Reshaping a nanobody against a DUF6438 protein

The target is a DUF6438 domain-containing protein from an Acidobacteriota bacterium: MAEVKIEIKRDGSSTGCIGCTAEYSASIDGNGIVNYEGYSGIRLKGKHTFSISVEQVKDLISDFKKINFFALEDKYIDKKLPNGMTQFVDHAVKITTTLTVVNKTKSVFNFYGAPKELDQLQEKIHGIIIKLQQND

The starting binder is a nanobody: EVQLVESGGGLVQAGGSLRLSCAASGSLDLIYGEGWYRQAPGKQRVVVASIASYGNTGYSNSVKGRFTISRDNAKNTVYLQMNSLKPEDTAVYYCWLGLRSGDSYWGQGTQVTVSS

Structure prediction before any mutation:
């Protein structure tokens, strides 16, 4: 389906972990075409195209539905603690995830304080991208 | 609420080897990265080596080729194999662990002393 698109922009440059600084962008369409651009902190630099199966795309879309992605906040930059205080951090990965289904689009910026399910989905996508660019 | 327990420090002659261990326990959901920092007397704590959740490693220039970081996922333990030790490697070594959430944790530190 050409009406589905997943877009990731990942910036690990401000983390404090030398081996964790991967900076890249990627898009995955409904046919499983992956358009990737590696910027820094990652083995494969520049623009590349990969492919994943349609089954993998369907699995990812199912994951977005399970976490109710369209109902998430637009930004996660702090954490509300049970005691009513707000916690901040200076060093974390910055990830923007954009999902387009038909004519509906949602972008979520995640730095700190997002639901665990979003973190899990973003790391699943990261794992797919890392494997693709390491095996090229 | 993550706990890090370091071990393996000690006194060694120049040219010798040591292996540091850092065992992690507690709420270890989605580890983003782990690593070792060191602080020499009168100096700031600086990064030595790191390993990302997907296995990518990084080293400071002063230790490349001599130190190797590795992880045993079954034991939630990170190792630093330190070979060809020099007196300038003398420092307190700290284990660090970062969660994908952005939360991070430090160990208590273990002394490494390299005598000439």
């Amino acid at each position: 389906m050409a009406e589905v698109k997943i877009e990731i922009k990942r910036d690990g440059s401000s983390t404090g972990c030398i081996g964790c600084t991967a900076e890249y962008s990627a898009s995955i369409d409904g046919n499983g075409i992956v358009n990737y651009e590696g910027y820094s902190g990652i083995r494969l630099k520049g623009k590349h195209t990969f492919s994943i199966s349609v089954e993998q795309v369907k699995d990812l879309i199912s994951d977005f539905k399970k976490i109710n992605f369209f109902a998430l906040e637009d930004k996660y930059i702090d954490k509300k603690l049970p005691n009513g205080m707000t916690q901040f951090v200076d060093h974390a990965v910055k990830i923007t995830t954009t999902l387009t289904v038909v004519n509906k689009t949602k972008s979520v910026f995640n730095f700190y304080g997002a639901p665990k399910e979003l973190d899990q989905l973003q790391e699943k996508i990261h794992g797919i991208i890392i494997k693709l660019q390491q095996n090229d | 609420e993550v706990q890090l327990v370091e071990s393996g420090g000690g006194l060694v002659q120049a040219g010798g080897s040591l292996r540091l261990s850092c065992a992690a326990s507690g709420s270890l959901d989605l580890i983003y990265g782990e690593g070792w920092y060191r602080q020499a007397p009168g100096k700031q704590r600086v990064v030595v080596a790191s390993i990302a959740s997907y296995g990518n490693t990084g080293y400071s220039n002063s230790v490349k080729g001599r130190f190797t970081i590795s992880r045993d996922n079954a034991k939630n333990t990170v190792y630093l194999q330190m070979n060809s030790l020099k007196p300038e490697d003398t420092a307190v070594y700290y284990c660090w662990l970062g969660l994908r959430s952005g939360d991070s944790y430090w160990g208590q530190g273990t002394q490494v002393t390299v005598s000439s």

The site includes a target loop from Thr15 to Cys20, a helical face from Lys116 to Gln134, and nearby residues such as Arg10, Lys79, Val93 and Tyr112. Numbering runs sequentially along each chain. Structures and binding effects alike are computed from modelled interfaces, not measured. Each round replaces binder residues in the parent, the best design so far.

Round one changes aspartate 103 to leucine in CDR3. The aspartate forms a salt bridge with target Lys79 and a hydrogen bond with target Tyr112. Predicted affinity falls sharply, and no reliable complex emerges. Leucine can make neither interaction, which probably costs the binder an anchor.

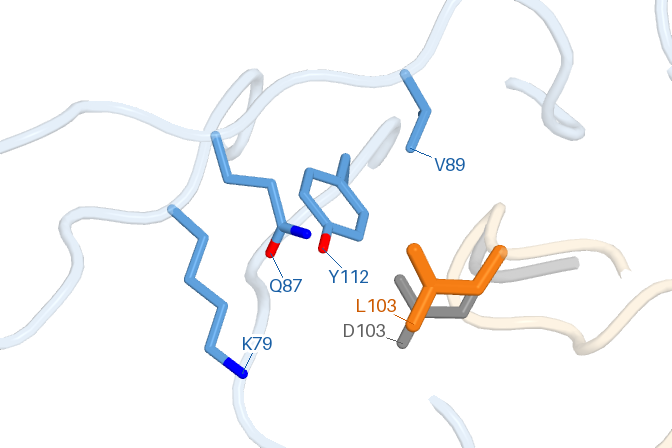
Aspartate 103 to leucine near target Lys79 and Tyr112, with the old side chain gray, the new one orange and target residues blue. These views use one predicted model apiece and draw its polar contacts as dashes; only those that persist from model to model count as bonds in the text.

Round two combines aspartate 29 to glutamate, alanine 52 to tyrosine and threonine 57 to tyrosine. These residues respectively pair with target Lys116, rest on Cys20 and graze Gly19. The predicted effect is strongly negative, with no dependable binding pose. The rings may crowd the target loop, though no single replacement can be blamed.

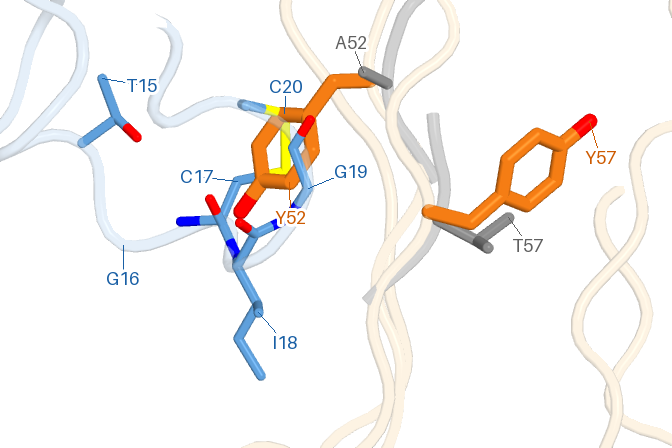
Alanine 52 and threonine 57 to tyrosine, overlaid on the parent's pose near target Gly19 and Cys20.

Round three changes serine 50 to aspartate and tyrosine 59 to serine in CDR2. The serine hydrogen-bonds to the backbone of target Ile18 and Gly19, while the tyrosine brushes Ile18. Predicted affinity rises greatly, and this becomes the parent. Asp50 keeps those bonds and also presses against target Cys17 and Ile18; Ser59 remains peripheral. A carboxylate may suit the loop's backbone NH groups, but the two replacements share the credit.

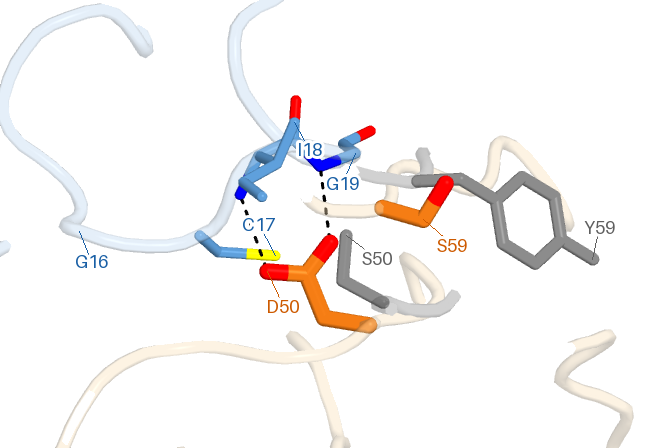
Serine 50 to aspartate and tyrosine 59 to serine beside target Cys17, Ile18 and Gly19.

Round four tries glycine 102 to lysine, where CDR3 skims target Val89, His91, Ala92 and Tyr112. The replacement is computed to be unfavorable. Lysine settles against Val89, Ala92 and Tyr112, but binder Asp103 loses its salt bridge and binder Trp96 leaves target Cys17. The added contact seems not to repay that disturbance.

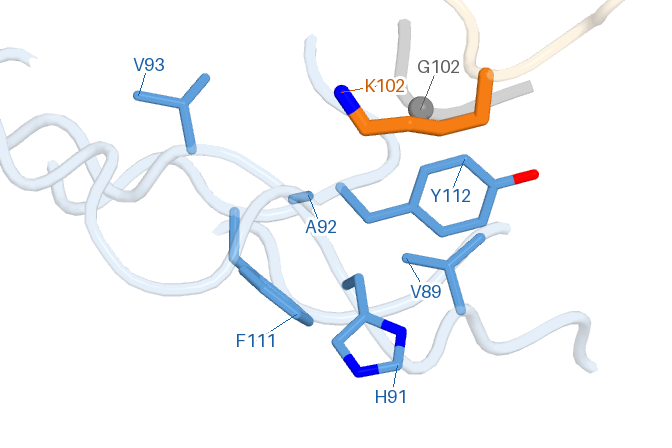
Glycine 102 to lysine near target Val89, Ala92 and Tyr112.

Round five brings leucine 30 to isoleucine, serine 101 to alanine and glycine 102 to alanine. The leucine lies on target Asp119, Gln120 and Glu123; the others lightly touch Tyr112 and its surroundings. This variant is expected to be a much weaker binder. Ile30 keeps the same partners, but Ala102 has no lasting contact, binder Tyr32 leaves target Thr15, and binder Arg100 loses a hydrogen bond to target Gln122. The loops may have shifted.

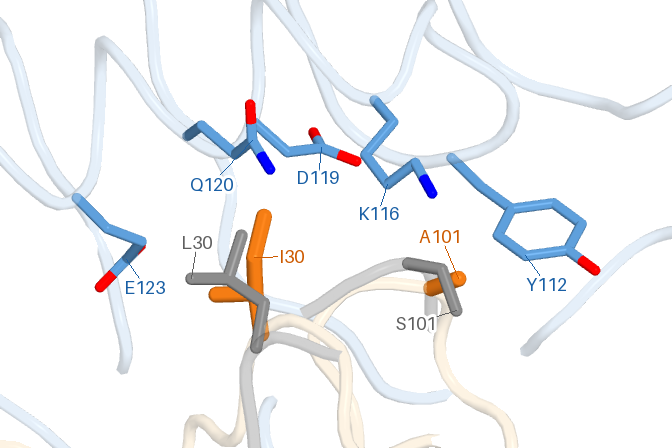
Leucine 30 to isoleucine and serine 101 to alanine near target Tyr112, Asp119 and Gln120.

Round six changes tyrosine 54 to phenylalanine, at a CDR2 position resting on target His126. Predicted affinity is essentially unchanged, so the parent stays. Phenylalanine touches His126 and Gly127, suggesting that the hydroxyl is dispensable here.

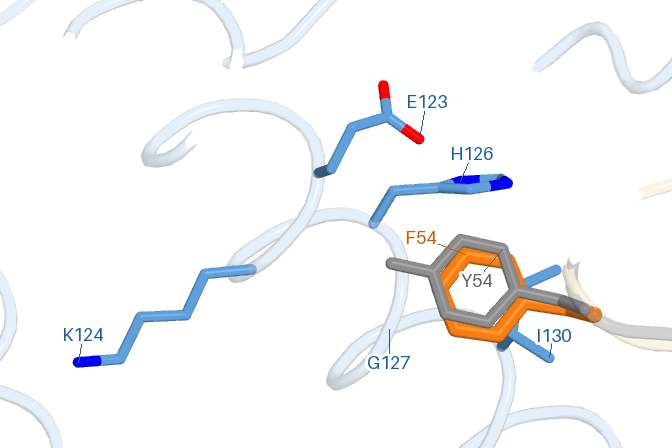
Tyrosine 54 to phenylalanine beside target His126 and Gly127.

In round seven, the replacements are aspartate 29 to isoleucine, aspartate 50 to alanine and asparagine 56 to phenylalanine. The aspartates hold target Lys116 and the Cys17 to Gly19 stretch, and the asparagine grazes Gly19 and Gly41. The set is computed to be highly unfavorable, leaving the pose uncertain. Ala50 has no side chain able to hydrogen-bond, one plausible cause among several.

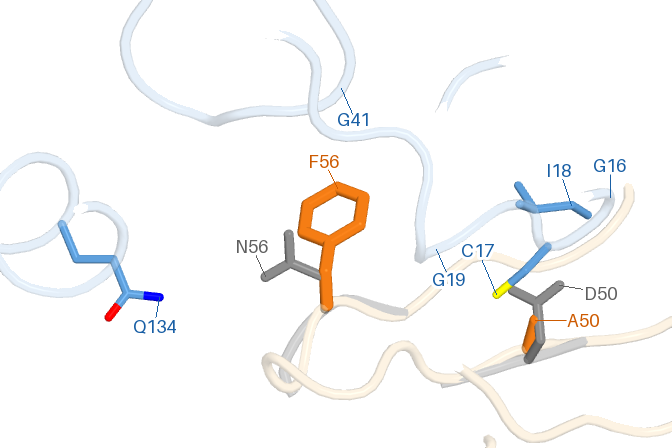
Aspartate 50 to alanine and asparagine 56 to phenylalanine, overlaid on the parent's pose near target Ile18, Gly19 and Gly41.

Round eight pairs aspartate 50 to serine with asparagine 56 to serine, both facing the target loop around Gly19. Predicted affinity falls a long way. Ser50 keeps the backbone bonds but no longer packs against target Ile18, and Ser56 gains a bond to the Gly19 backbone. Hydrogen bonds alone apparently cannot match the parent's fit.

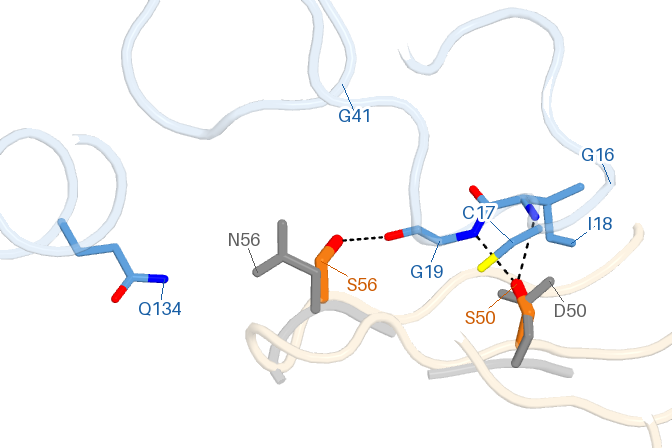
Aspartate 50 and asparagine 56 to serine near target Ile18 and Gly19.

Round nine again takes aspartate 50 to serine on the target loop, now with aspartate 103 to glutamate at the contact with target Lys79 and Tyr112. The pair is expected to reduce affinity greatly. Ser50 retains only its backbone bonds, and the longer Glu103 keeps Lys79 but loses Tyr112. Two large drops sharing Ser50 point toward aspartate's value there, although neither isolates it.

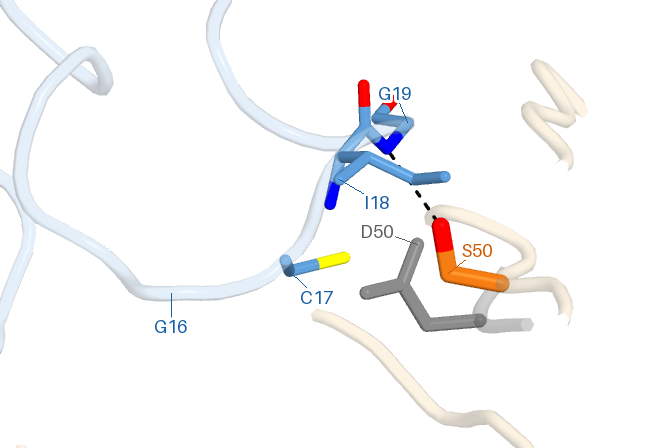
Aspartate 50 to serine beside target Cys17, Ile18 and Gly19.

Round ten changes arginine 100 to valine in CDR3. The arginine forms salt bridges with target Asp119 and Glu123, hydrogen-bonds to Gln122 and lies against Val93 and Ile95, close to the like-charged Arg10. The predicted effect is positive, and the variant becomes the parent. Valine simply rests on Glu123. Relief from repulsion and from burying a charge may outweigh the lost salt bridges.

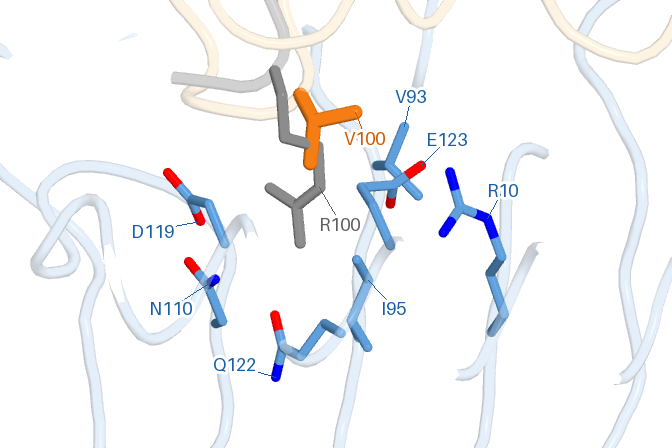
Arginine 100 to valine among target Arg10, Asp119, Gln122 and Glu123.

Round eleven makes aspartate 50 to methionine, alanine 52 to tryptophan and serine 59 to methionine, all along the target stretch from Cys17 to Cys20. A far weaker binder is expected, and the model finds no convincing arrangement. Added bulk and the missing carboxylate are both possible reasons.

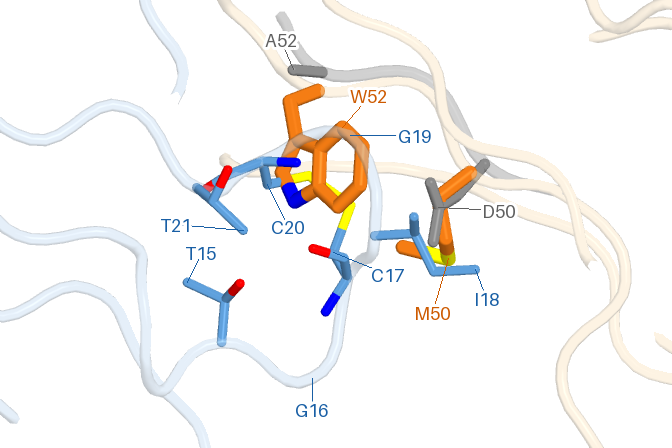
Aspartate 50 to methionine and alanine 52 to tryptophan, overlaid on the parent's pose along target Cys17 to Cys20.

Round twelve combines tyrosine 32 to leucine, tyrosine 54 to tryptophan and leucine 99 to tyrosine. In this parent, Tyr32 touches target Thr15, Cys20 and Val93, Tyr54 touches Cys20, Ala22 and Ile130, and both hydrogen-bond to target backbone. Leu99 has no stable partner. Predicted affinity rises, and all three are carried forward.

Leu32 keeps target Thr15 and Cys20, Trp54 spans Cys20, His126 and Ile130, and Tyr99 stays uninvolved. Elsewhere, binder Leu30 reaches target Lys116, binder Val100 reaches Asp119, and framework Tyr37 bonds to the target's Gly16 backbone. The binder may seat better overall, though individual contributions are unresolved.

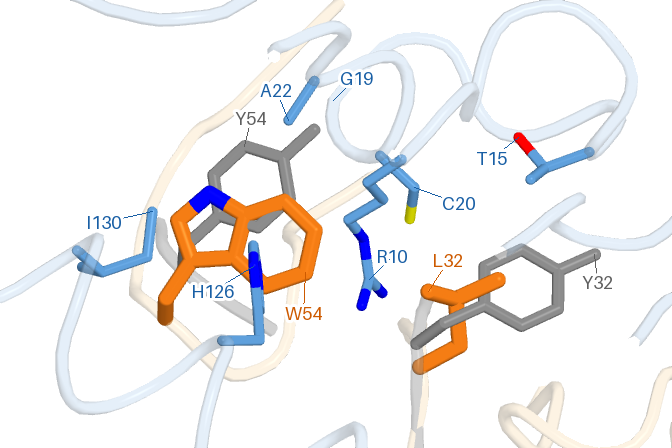
Tyrosine 54 to tryptophan and tyrosine 32 to leucine near target Thr15, Cys20, His126 and Ile130.

Round thirteen tests aspartate 50 to tyrosine alone, at the backbone contact with target Ile18 and Gly19. Predicted affinity falls steeply, and no trustworthy pose remains. The ring probably cannot fit where a short polar group meets the loop.

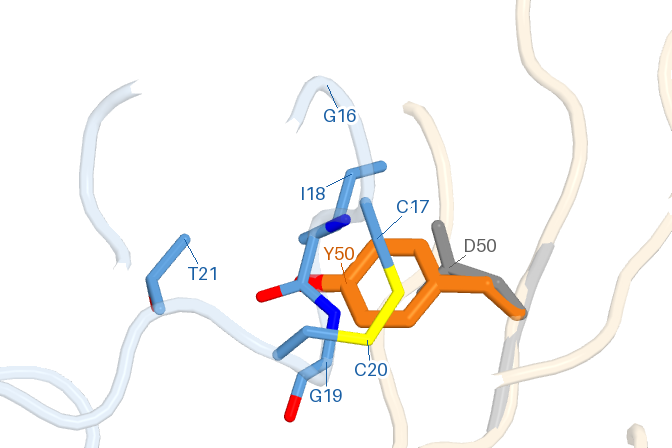
Aspartate 50 to tyrosine, overlaid on the parent's pose near target Ile18 and Gly19.

Round fourteen changes leucine 32 to tryptophan, where CDR1 meets target Thr15 and Cys20. This is computed to be very unfavorable. Tryptophan keeps both and adds Val93, but binder Leu30 loses target Asp119. Tyrosine was accommodated here, so the larger double ring may exceed the available room.

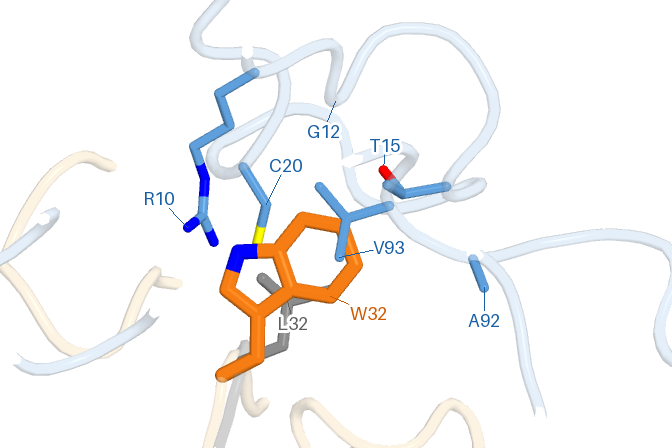
Leucine 32 to tryptophan near target Thr15, Cys20 and Val93.

Round fifteen introduces alanine 52 to lysine and threonine 57 to proline, at residues that lie on target Cys20 and brush Gly19. The predicted effect is heavily negative, with no credible complex. Lysine may be too long, or proline may distort CDR2.

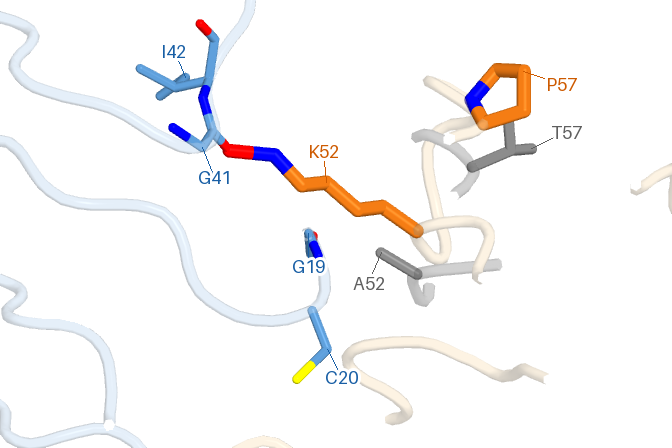
Alanine 52 to lysine and threonine 57 to proline, overlaid on the parent's pose near target Gly19 and Cys20.

Round sixteen changes aspartate 29 to leucine, leucine 32 to arginine and glycine 33 to serine. The aspartate pairs with target Lys116, the leucine covers Thr15 and Cys20, and the glycine just reaches Cys20. Together they are expected to reduce affinity markedly. Leu29 loses contact, Ser33 meets target Cys17, and Arg32 lies on Val93 near Arg10. Binder Leu30 and Ala52 also shed contacts. Charge repulsion may contribute.

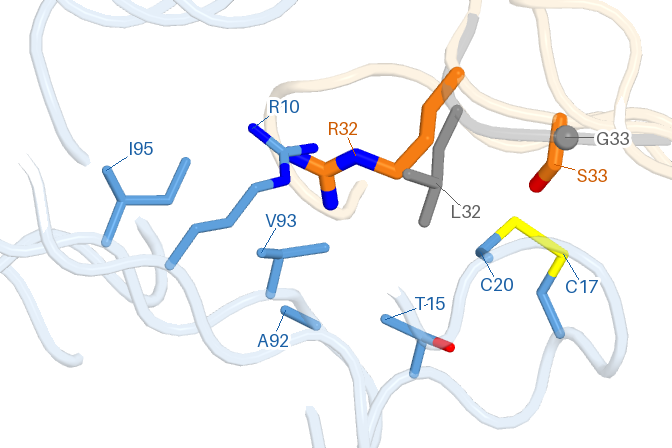
Leucine 32 to arginine and glycine 33 to serine near target Arg10, Cys17 and Val93.

Round seventeen changes aspartate 29 to threonine, at the salt bridge with target Lys116. Predicted affinity holds about level, and the parent is retained. Threonine hardly meets the lysine, so this bridge seems to contribute little, and its loss alone is unlikely to explain the earlier drops.

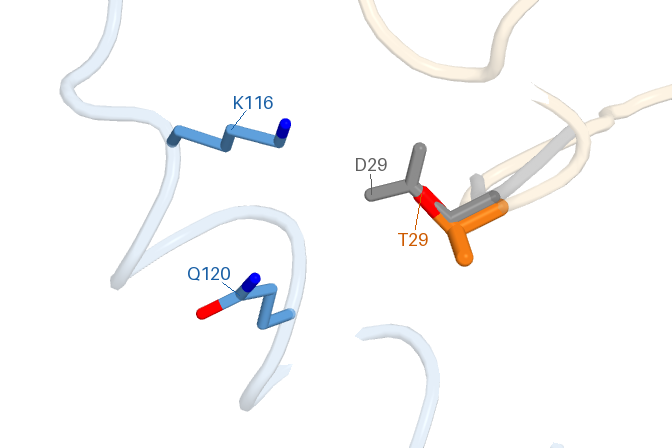
Aspartate 29 to threonine near target Lys116 and Gln120.

The best design comes from round twelve, carrying Leu32, Asp50, Trp54, Ser59, Tyr99 and Val100. It has a confidently modelled interface and is expected to be a much stronger binder than the start.

Its sequence is: EVQLVESGGGLVQAGGSLRLSCAASGSLDLILGEGWYRQAPGKQRVVVADIASWGNTGSSNSVKGRFTISRDNAKNTVYLQMNSLKPEDTAVYYCWLGYVSGDSYWGQGTQVTVSS

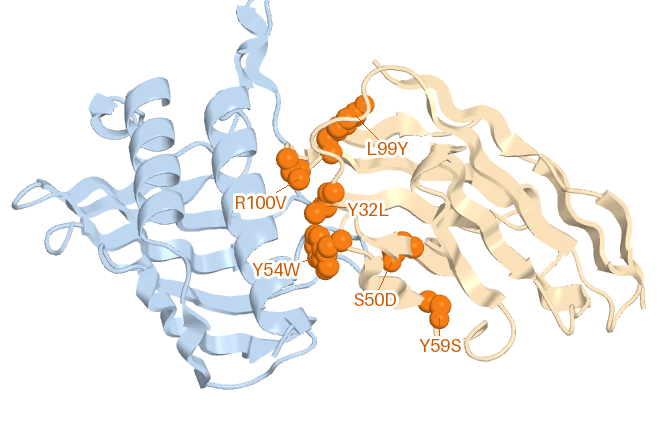
The final complex, with the target pale blue, the binder pale orange and side chains that differ from the start as orange spheres.

The predictions favor two short acidic anchors on the binder: Asp50 at the backbone of target Ile18 and Gly19, and Asp103 between target Lys79 and Tyr112. Around them they favor nonpolar contacts, with binder Leu32, Val47, Ala52 and Trp96 on the target loop, Leu30 and Val100 on the helix, and an aromatic ring at 54 toward target His126 and Ile130. Binder position 29 can do without its charge.

They disfavor bulk at binder position 50, tryptophan at 32 and positive charge near target Arg10. Keeping Ala52 and Gly102 also looks safer, although most evidence there comes from combined replacements. On this target, an extra contact seems to help only when it leaves the neighboring ones in place.